Substitutions in a nanobody against CutA

The target is the divalent-cation tolerance protein CutA from Candidatus Pantoea edessiphila: MSVIIVISTIPKQQADRIAKKLLESRLAACITLIPGVISYYFWDNKLQKTNEFQMLIKSDQINQERLLNLLREIHPYELPELLVIPIQYADEKYNVWLKECLTKIK

The starting nanobody, numbered sequentially along its chain: QVQLVESGGGLVQPGGRLRLSCAASGFKNPPYLNQWYRQSPGTERELVAAIRYSGSYRDYGDSVKGRFTISRDNAKTTVYLEMNSLKPEDTATYYCSAITQRKEYWGRGTQVTVSS

Predicted complex (target, then binder):
């Protein structure tokens, strides 16, 4: 089983509610919210500067598809940042705890 | 120029009903997500309801679930909040908001007061 982190930015007002929904689904073991994030990007050929939160969503590869589907369903942005980082190494005790938090699929 | 204008607020007795409207103008495309928030003095702004442009997704704050309904018209230029079985605890300034791609827009708010 491979541990993953899904990275996704989110507006401040919805961050807490979305994090709780993800946790309650048991498709994520932990959601870390980093406040005070500033994103620069172009949209409609105009430079944008957006204040938002960064989510770090800890889960595993088995639950990846369902987690991403839930994020697409509930995310407040139409084109959300949904990036998956595979984790090279997860410490053994942490990995056991993470598996216990997640939905089991046969 | 993007504008969101709330209307329909006012004074109502407990158990009463109100319908709030949020008229949107200046958007190139309909916003992906429309929301209602409310805030009482000394409290944080809280989610009341949210609806996706497609209409396939609706979300409600726990305190209003079953009593309030969010909807939008076929042209997707006006968003409504149907408020039934109103309680004194629903007294607040109600704000509509819209999210396009990573940008959040807010109206000025409309006051709802539930009092006998």
């Amino acid at each position: 089983m491979s541990v993953i982190i899904v990275i996704s930015t989110i507006p401040k007002q919805q961050a807490d509610r979305i994090a709780k929904k993800l946790l309650e689904s048991r498709l994520a073991a932990c959601i870390t919210l980093i406040p005070g994030v500033i994103s620069y990007y172009f949209w409609d050929n105009k430079l944008q500067k957006t204040n938002e939160f960064q989510m770090l969503i800890k889960s595993d590869q088995i639950n990846q598809e369902r987690l991403l589907n839930l994020l697409r369903e509930i995310h407040p942005y139409e084109l959300p940042e949904l990036l998956v980082i595979p984790i090279q190494y997860a410490d053994e005790k942490y990995n056991v705890w993470l598996k216990e938090c997640l939905t089991k699929i046969k | 120029q993007v504008q969101l204008v709330e209307s329909g607020g006012g004074l109502v007795q407990p158990g009463g009903r109100l319908r709030l409207s949020c008229a949107a103008s200046g958007f190139k495309n309909p916003p992906y997500l429309n929301q209602w928030y409310r805030q009482s003095p000394g409290t944080e702004r809280e989610l009341v309801a949210a609806i996706r442009y497609s209409g396939s997704y609706r979300d409600y704050g726990d305190s209003v679930k079953g009593r309030f309904t969010i909807s939008r018209d076929n042209a997707k230029t006006t968003v409504y909040l149907e408020m039934n079985s109103l309680k004194p605890e629903d007294t607040a300034t109600y704000y509509c908001s819209a999210i396009t791609q990573r940008k959040e827009y807010w109206g000025r708010g409309t006051q709802v007061t539930v009092s006998s």

All structures and binding effects here are computed rather than measured, and may be mistaken.

The first candidate makes the substitutions K28R, Y57V, I99V and R102K. The binder's Lys28 grazes target Asp44, while its Tyr57 and Ile99 rest on target Ile74 and Tyr77. Binder Arg102 hydrogen-bonds to CutA's Thr9 and Ser39, lies against Tyr41 and Tyr77, and forms a salt bridge with Glu52. The prediction is that this set greatly weakens binding. No reliable pose emerges, so contacts cannot explain the loss.

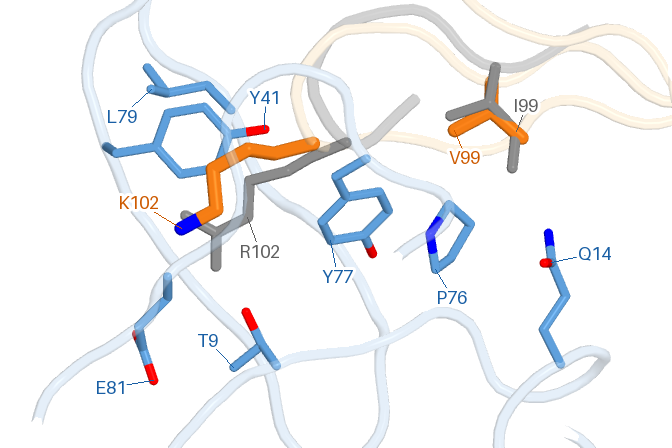
R102K and I99V, with old side chains in gray, new ones in orange, and target residues including Thr9, Tyr41 and Tyr77 in blue. Dashes in these pictures mark polar contacts in a single prediction; some don't hold up in repeat predictions, and the text doesn't count them.

Next come Y32D, D59N, K103V and E104Y. Binder Tyr32 covers target Pro76, Tyr77 and Glu78, and binder Asp59 pairs with target Arg17 and Lys21. The nanobody's Lys103 hydrogen-bonds to target Gln48, and its Glu104 only skims the surface. Against the baseline, still the starting design, this variant loses heavily on predicted affinity. Its placement is uncertain even with Arg102 intact, suggesting that the arginine alone is not enough.

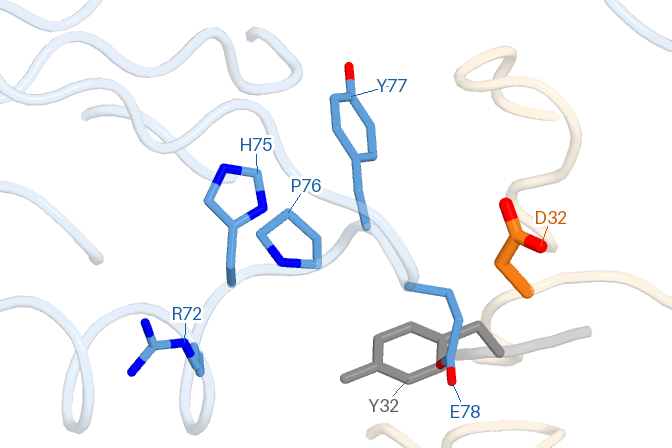
Y32D beside target Pro76, Tyr77 and Glu78.

R102Y and E104D change the well-connected arginine and the lightly engaged glutamate in the binder's CDR3 loop. For binding, the pair is predicted to be very harmful. The complex has no dependable geometry, though tyrosine could not reproduce the arginine's salt bridge to target Glu52.

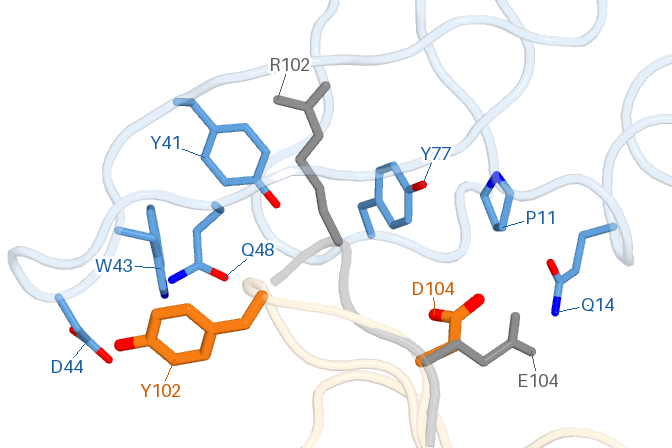
R102Y and E104D laid onto the baseline pose, near target Gln14, Tyr41 and Tyr77.

I99F and R102I replace binder residues that both lean on target Tyr77. With these substitutions, the nanobody is expected to bind far less strongly. There is no trustworthy pose to inspect. Isoleucine lacks arginine's charge and hydrogen bonding, but the larger ring at position 99 could also contribute.

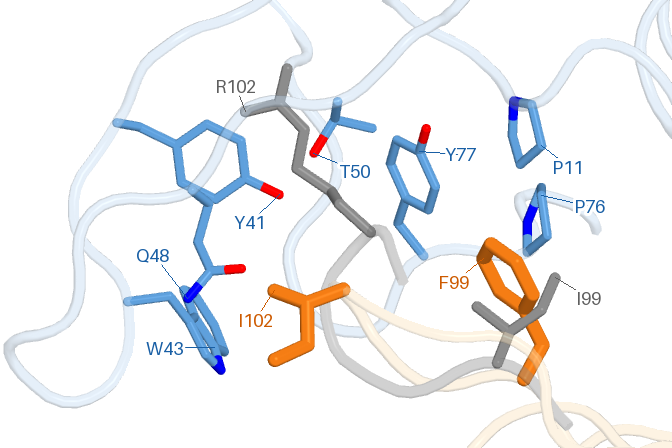
R102I and I99F among target Pro11, Tyr41 and Tyr77.

Another candidate combines K28L, R52K, I99Y and R102S. Alongside the positions facing target Asp44 and Tyr77, it alters binder Arg52, which rests on target Glu73 and hydrogen-bonds to its backbone. The variant shows sharply reduced binding in the prediction. Without a settled pose, the blame cannot be divided among its substitutions.

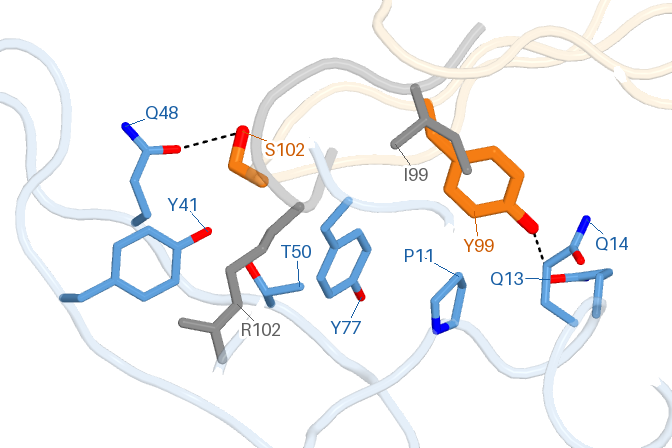
R102S and I99Y near target Pro11, Tyr41 and Tyr77.

R52K now appears with K103Q, changing the binder's links to the target's Glu73 backbone and Gln48. The prediction is that the pair strengthens binding, and it becomes the baseline. Binder Lys52 hydrogen-bonds to the backbone of target Arg72, Glu73 and His75, and binder Gln103 to target Thr50. Lysine's compact charged tip may suit the carbonyls exposed where the target helix ends, although neither substitution is tested alone.

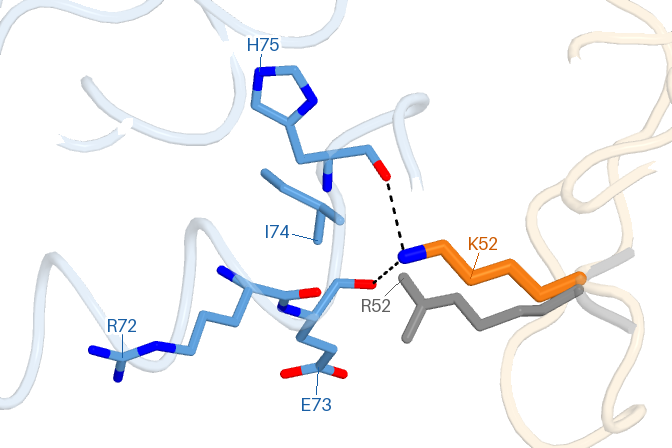
R52K beside target Arg72, Glu73, Ile74 and His75.

K28H, Y57K, R102N and Q103S follow. In this baseline, binder Lys28 pairs with target Asp44 and binder Tyr57 lies on target Glu73 and Ile74, while the nanobody's Arg102 and Gln103 hold target Glu52 and Thr50. Against the baseline, this candidate loses badly on computed affinity. It cannot be placed with confidence, leaving the cause open.

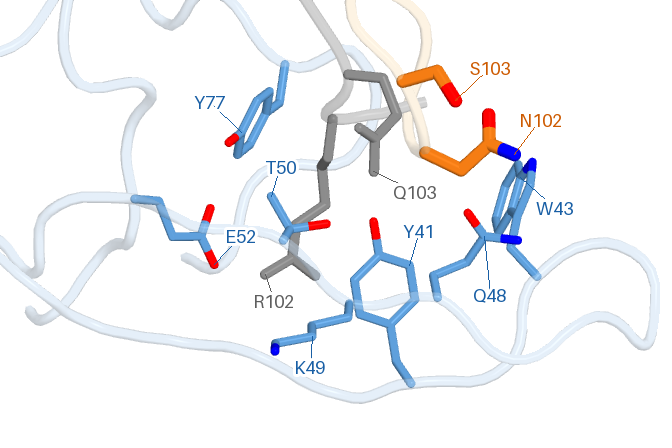
R102N and Q103S near target Tyr41, Thr50 and Glu52.

Y32D, K52S, D59Y and R102V span all three binding loops, at residues that engage target Pro76, the Glu73 backbone, Arg17 and Glu52, respectively. For binding, the combination is modelled as severely harmful. No clear pose results, plausibly because so many separate attachments change together.

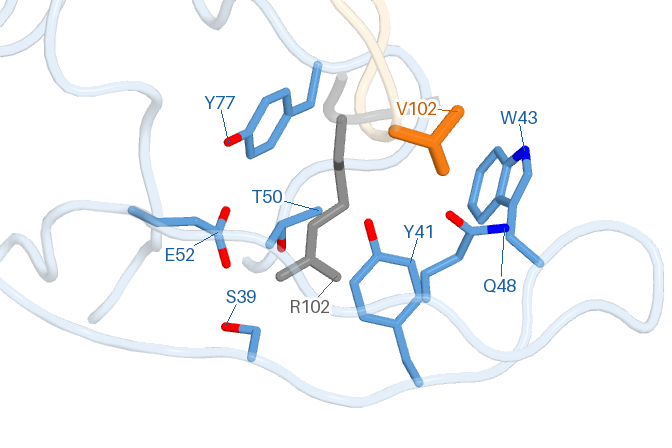
R102V among target Ser39, Tyr41, Glu52 and Tyr77.

The next set is Y32V, I99F, R102Q and E104V. Binder Tyr32, Ile99 and Arg102 all touch target Tyr77, and binder Glu104 now hydrogen-bonds to target Gln14. Changed this way, the nanobody is expected to bind much less strongly. The geometry is unresolved, so disturbed packing around target Tyr77 is only a possible explanation.

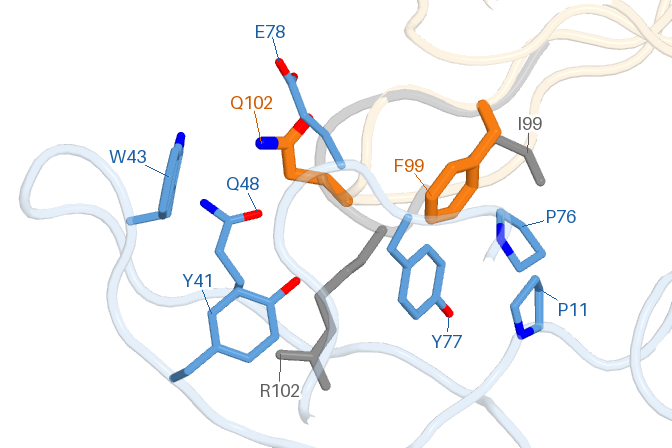
R102Q and I99F laid onto the baseline pose, near target Pro11, Tyr41 and Tyr77.

K28R, Y32F, L33M and Y57R alter the binder's salt bridge to target Asp44, its Tyr32 and Leu33 packing on target Pro76, and its ring on target Glu73 and Ile74. The variant shows greatly reduced predicted binding. Binder Phe32 and Met33 preserve the packing, but Arg28 merely brushes target Asp44. Binder Arg57 pairs with target Glu73 while sitting near the positive target Lys21, and binder Asp59 and Tyr60 lose their bonds to target Arg17. Charge repulsion and those lost bonds may outweigh new CDR3 contacts with target Leu79 and Thr50.

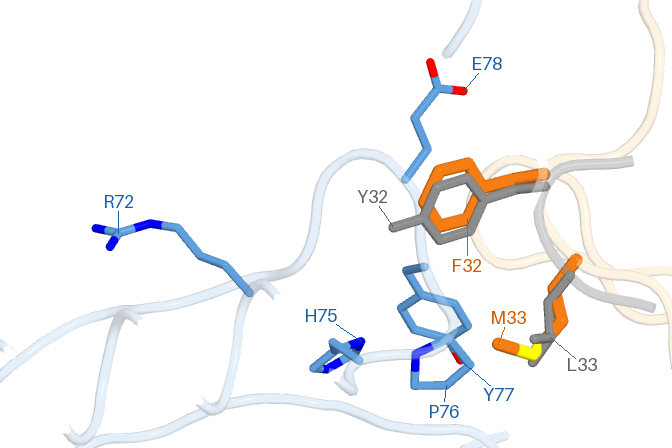
Y32F and L33M beside target Pro76, Tyr77 and Glu78.

Y32F is then joined by N34T, Q101G and Q103N. Binder Asn34 has no lasting contact, while the nanobody's Gln101 rests on target Trp43 and its Gln103 bonds to target Thr50. The prediction is that binding stays about the same, so the baseline stands. Binder Phe32 packs as tyrosine did, suggesting that the hydroxyl is dispensable. Its Thr34 remains unengaged, and its Gly101 and Asn103 make only glancing contact, at no apparent net cost.

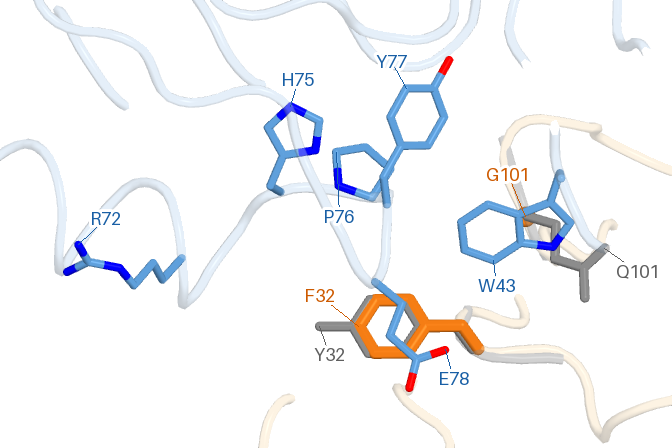
Y32F and Q101G near target Trp43, Pro76 and Tyr77.

K52R, Y57T, I99H and R102K change the binder's CDR2 contacts around target Glu73 and its CDR3 contacts around target Tyr77. Against the baseline, this variant falls far behind on predicted affinity. No convincing pose is available to show whether the lysine and arginine exchanges or the other substitutions are responsible.

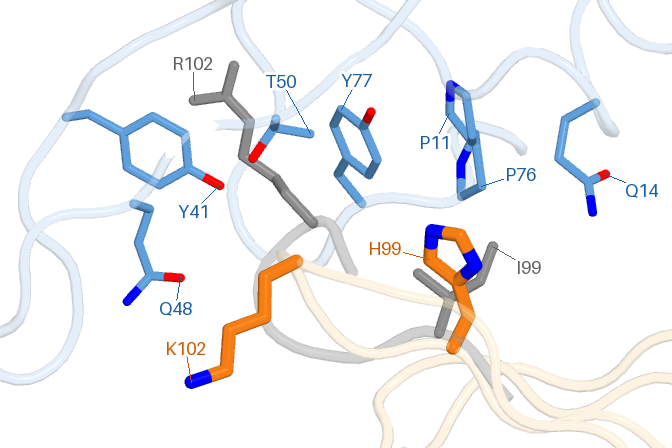
R102K and I99H among target Pro11, Tyr41 and Tyr77.

Y32G, K52H, Y57Q and D59E replace the binder's rings on target Pro76 and Ile74, its lysine at the helix end, and its partner for target Arg17 and Lys21. For binding, the set is predicted to be harmful. Binder Glu59 keeps the salt bridges, but His52 trades backbone bonds for contact with target Ile74, and binder Gln57 scarcely reaches target Glu73. New hydrogen bonds to target Glu78, including from the binder's Gly32 backbone, apparently fail to compensate.

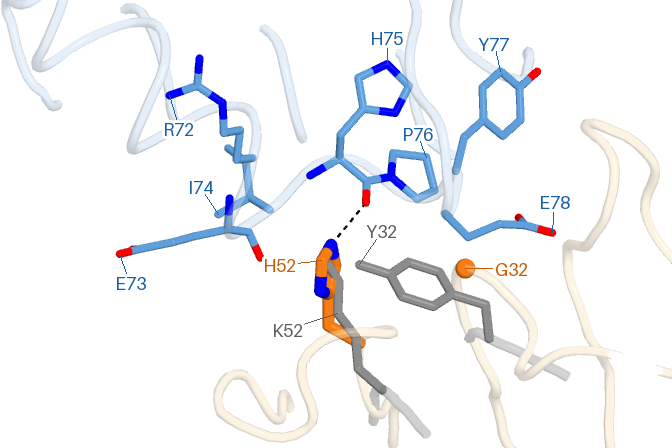
K52H and Y32G along the target stretch from Arg72 to Glu78.

The next candidate carries Y32F, L33Y, Q101G and E104T. Binder Tyr32 and Leu33 share target Pro76, and the nanobody's Gln101 and Glu104 meet target Trp43 and Gln14. With these substitutions it is expected to bind more strongly, and all four enter the baseline. Binder Tyr33 reaches target Gln14 as well as Pro76, while the binder's Gly101 and Thr104 touch only lightly. Since Y32F and Q101G were part of an earlier tie, the larger ring at 33 is a likely contributor, though E104T may matter too.

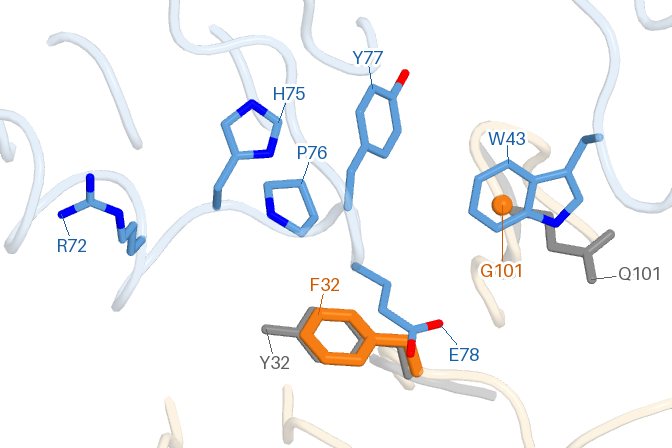
Y32F and Q101G with target Trp43, Pro76, Tyr77 and Glu78.

P30L, Y53R, Q103N and T104E come next. Binder Pro30 and Tyr53 have no stable partners, binder Gln103 bonds to target Gln48, Thr50 and the Lys49 backbone, and binder Thr104 skims target Pro11 and Gln13. Against the baseline, the variant roughly ties on computed affinity and is not kept. Binder Arg53 gains a salt bridge to target Glu78, and binder Glu104 bonds to target Gln14. The shorter Asn103 misses the target's Lys49 backbone, so gains and losses may cancel.

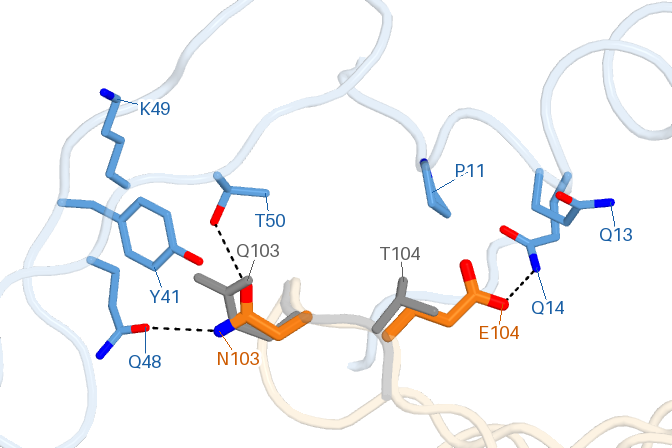
Q103N and T104E near target Gln14, Gln48, Lys49 and Thr50.

K28T, Y33W, Y53R and T100Y alter a faint contact with target Asp44, the ring on target Gln14 and Pro76, and the binder's unengaged Tyr53 and Thr100. This variant shows improved predicted binding and becomes the baseline. Binder Trp33 extends its packing to target His75, binder Arg53 pairs with target Glu78, and binder Tyr100 hydrogen-bonds to target Asp44. The nanobody's Thr28 stays marginal, and its Lys52 loses the bond to target His75. A broader interface probably explains the gain, with no single substitution isolated.

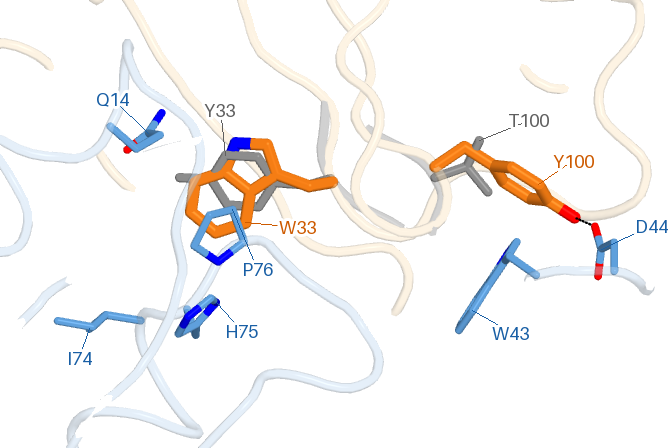
Y33W and T100Y beside target Gln14, Asp44, His75 and Pro76.

W33H and R102K replace that tryptophan and the arginine linking target Thr9, Ser39 and Glu52. The prediction is that they weaken binding. Binder His33 retains only target Pro76. Binder Lys102 keeps the salt bridge and much of the arginine's other contact, adding some of its own, but misses target Ser39. Either the smaller ring or the loss of arginine's forked hydrogen-bonding tip could be responsible.

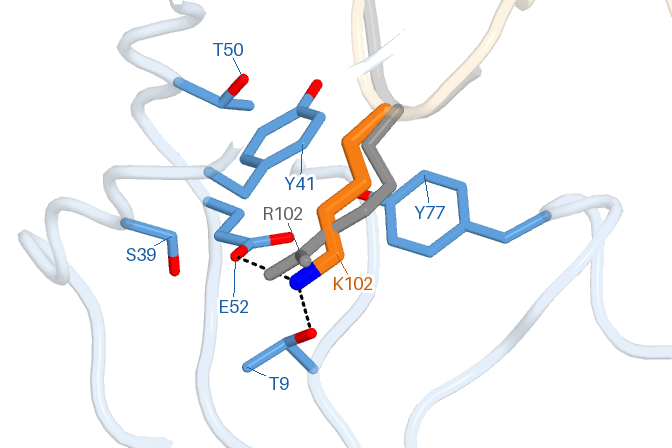
R102K among target Thr9, Ser39, Tyr41 and Glu52.

F32L and D59G change the binder's ring over target Pro76, Tyr77 and Glu78 and its acid facing target Arg17 and Lys21. Against the baseline, the variant loses by a wide margin on predicted affinity. Binder Leu32 no longer covers target Pro76, binder Gly59 offers no salt bridge, and binder Trp33 loses packing on target Gln14 and His75. Both charge pairing and aromatic fit may be involved.

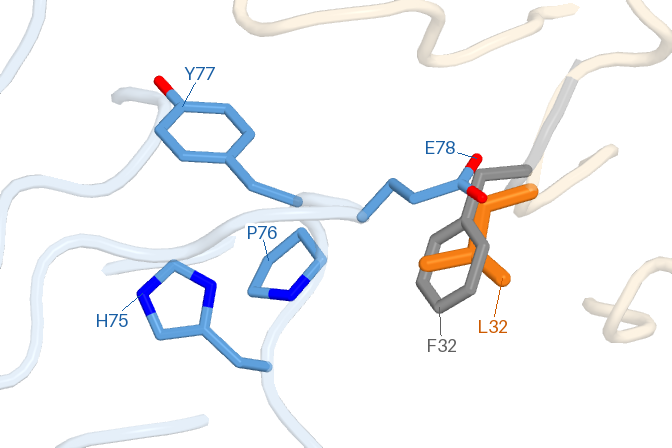
F32L beside target Pro76, Tyr77 and Glu78.

W33L and R102V revisit the binder's tryptophan on target Gln14, His75 and Pro76 and its arginine beside target Glu52. So changed, the nanobody is expected to bind far less strongly. Binder Leu33 reaches only target Pro76. Binder Val102 still nestles against target Tyr41 and Tyr77, but the bonds to target Thr9, Ser39 and Glu52 disappear. Packing alone seems insufficient here, although the smaller residue at 33 may share the blame.

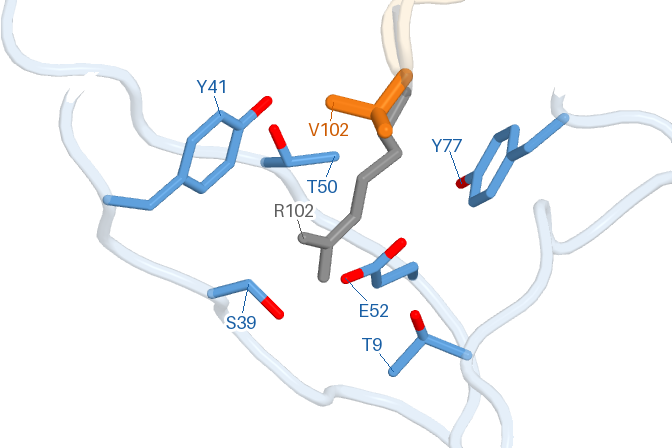
R102V with target Thr9, Ser39, Glu52 and Tyr77.

The best design overall carries K28T, Y32F, L33W, R52K, Y53R, T100Y, Q101G, K103Q and E104T relative to the start. It is predicted to bind far better, with a confidently modelled interface.

Its sequence is: QVQLVESGGGLVQPGGRLRLSCAASGFTNPPFWNQWYRQSPGTERELVAAIKRSGSYRDYGDSVKGRFTISRDNAKTTVYLEMNSLKPEDTATYYCSAIYGRQTYWGRGTQVTVSS

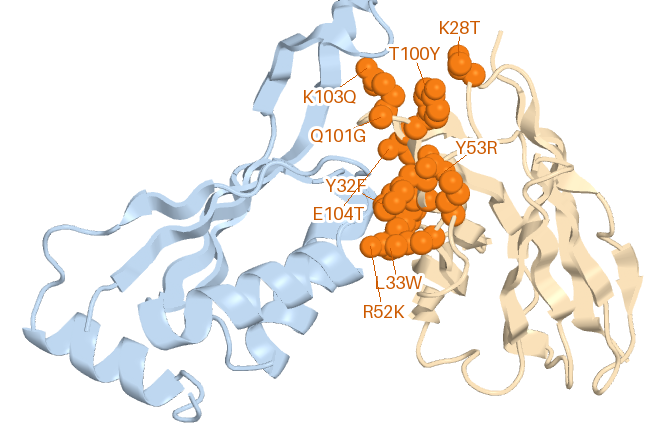
The final complex, with CutA in pale blue, the nanobody in pale orange, and side chains that differ from the start as orange spheres.

Against CutA, the predictions favor arginine at binder position 102, where it can lie against target Tyr41 and Tyr77 while bonding to Thr9, Ser39 and Glu52. Every candidate replacing it fares worse, though always with other substitutions present. They also favor aromatic residues over target Pro76, with phenylalanine or tyrosine at binder position 32 and a large ring at 33, and an acid at binder position 59 facing target Arg17 and Lys21.

Around that core, the favored binder offers Lys52 to the target backbone at the helix end, Tyr57 to target Glu73 and Ile74, and Ile99 to target Pro11, Pro76 and Tyr77. Its Gln103 bonds along the target strand from Gln48 to Thr50, while its Arg53 and Tyr100 reach target Glu78 and Asp44. Binder Gln35, Tyr37, Leu47, Tyr60 and Trp106 line the target helix bearing Gln13, Gln14 and Arg17, but are never varied. The predictions argue against shrinking the rings at binder positions 32 and 33, removing the charge at 59 or 102, or placing a positive charge at 57 beside target Lys21.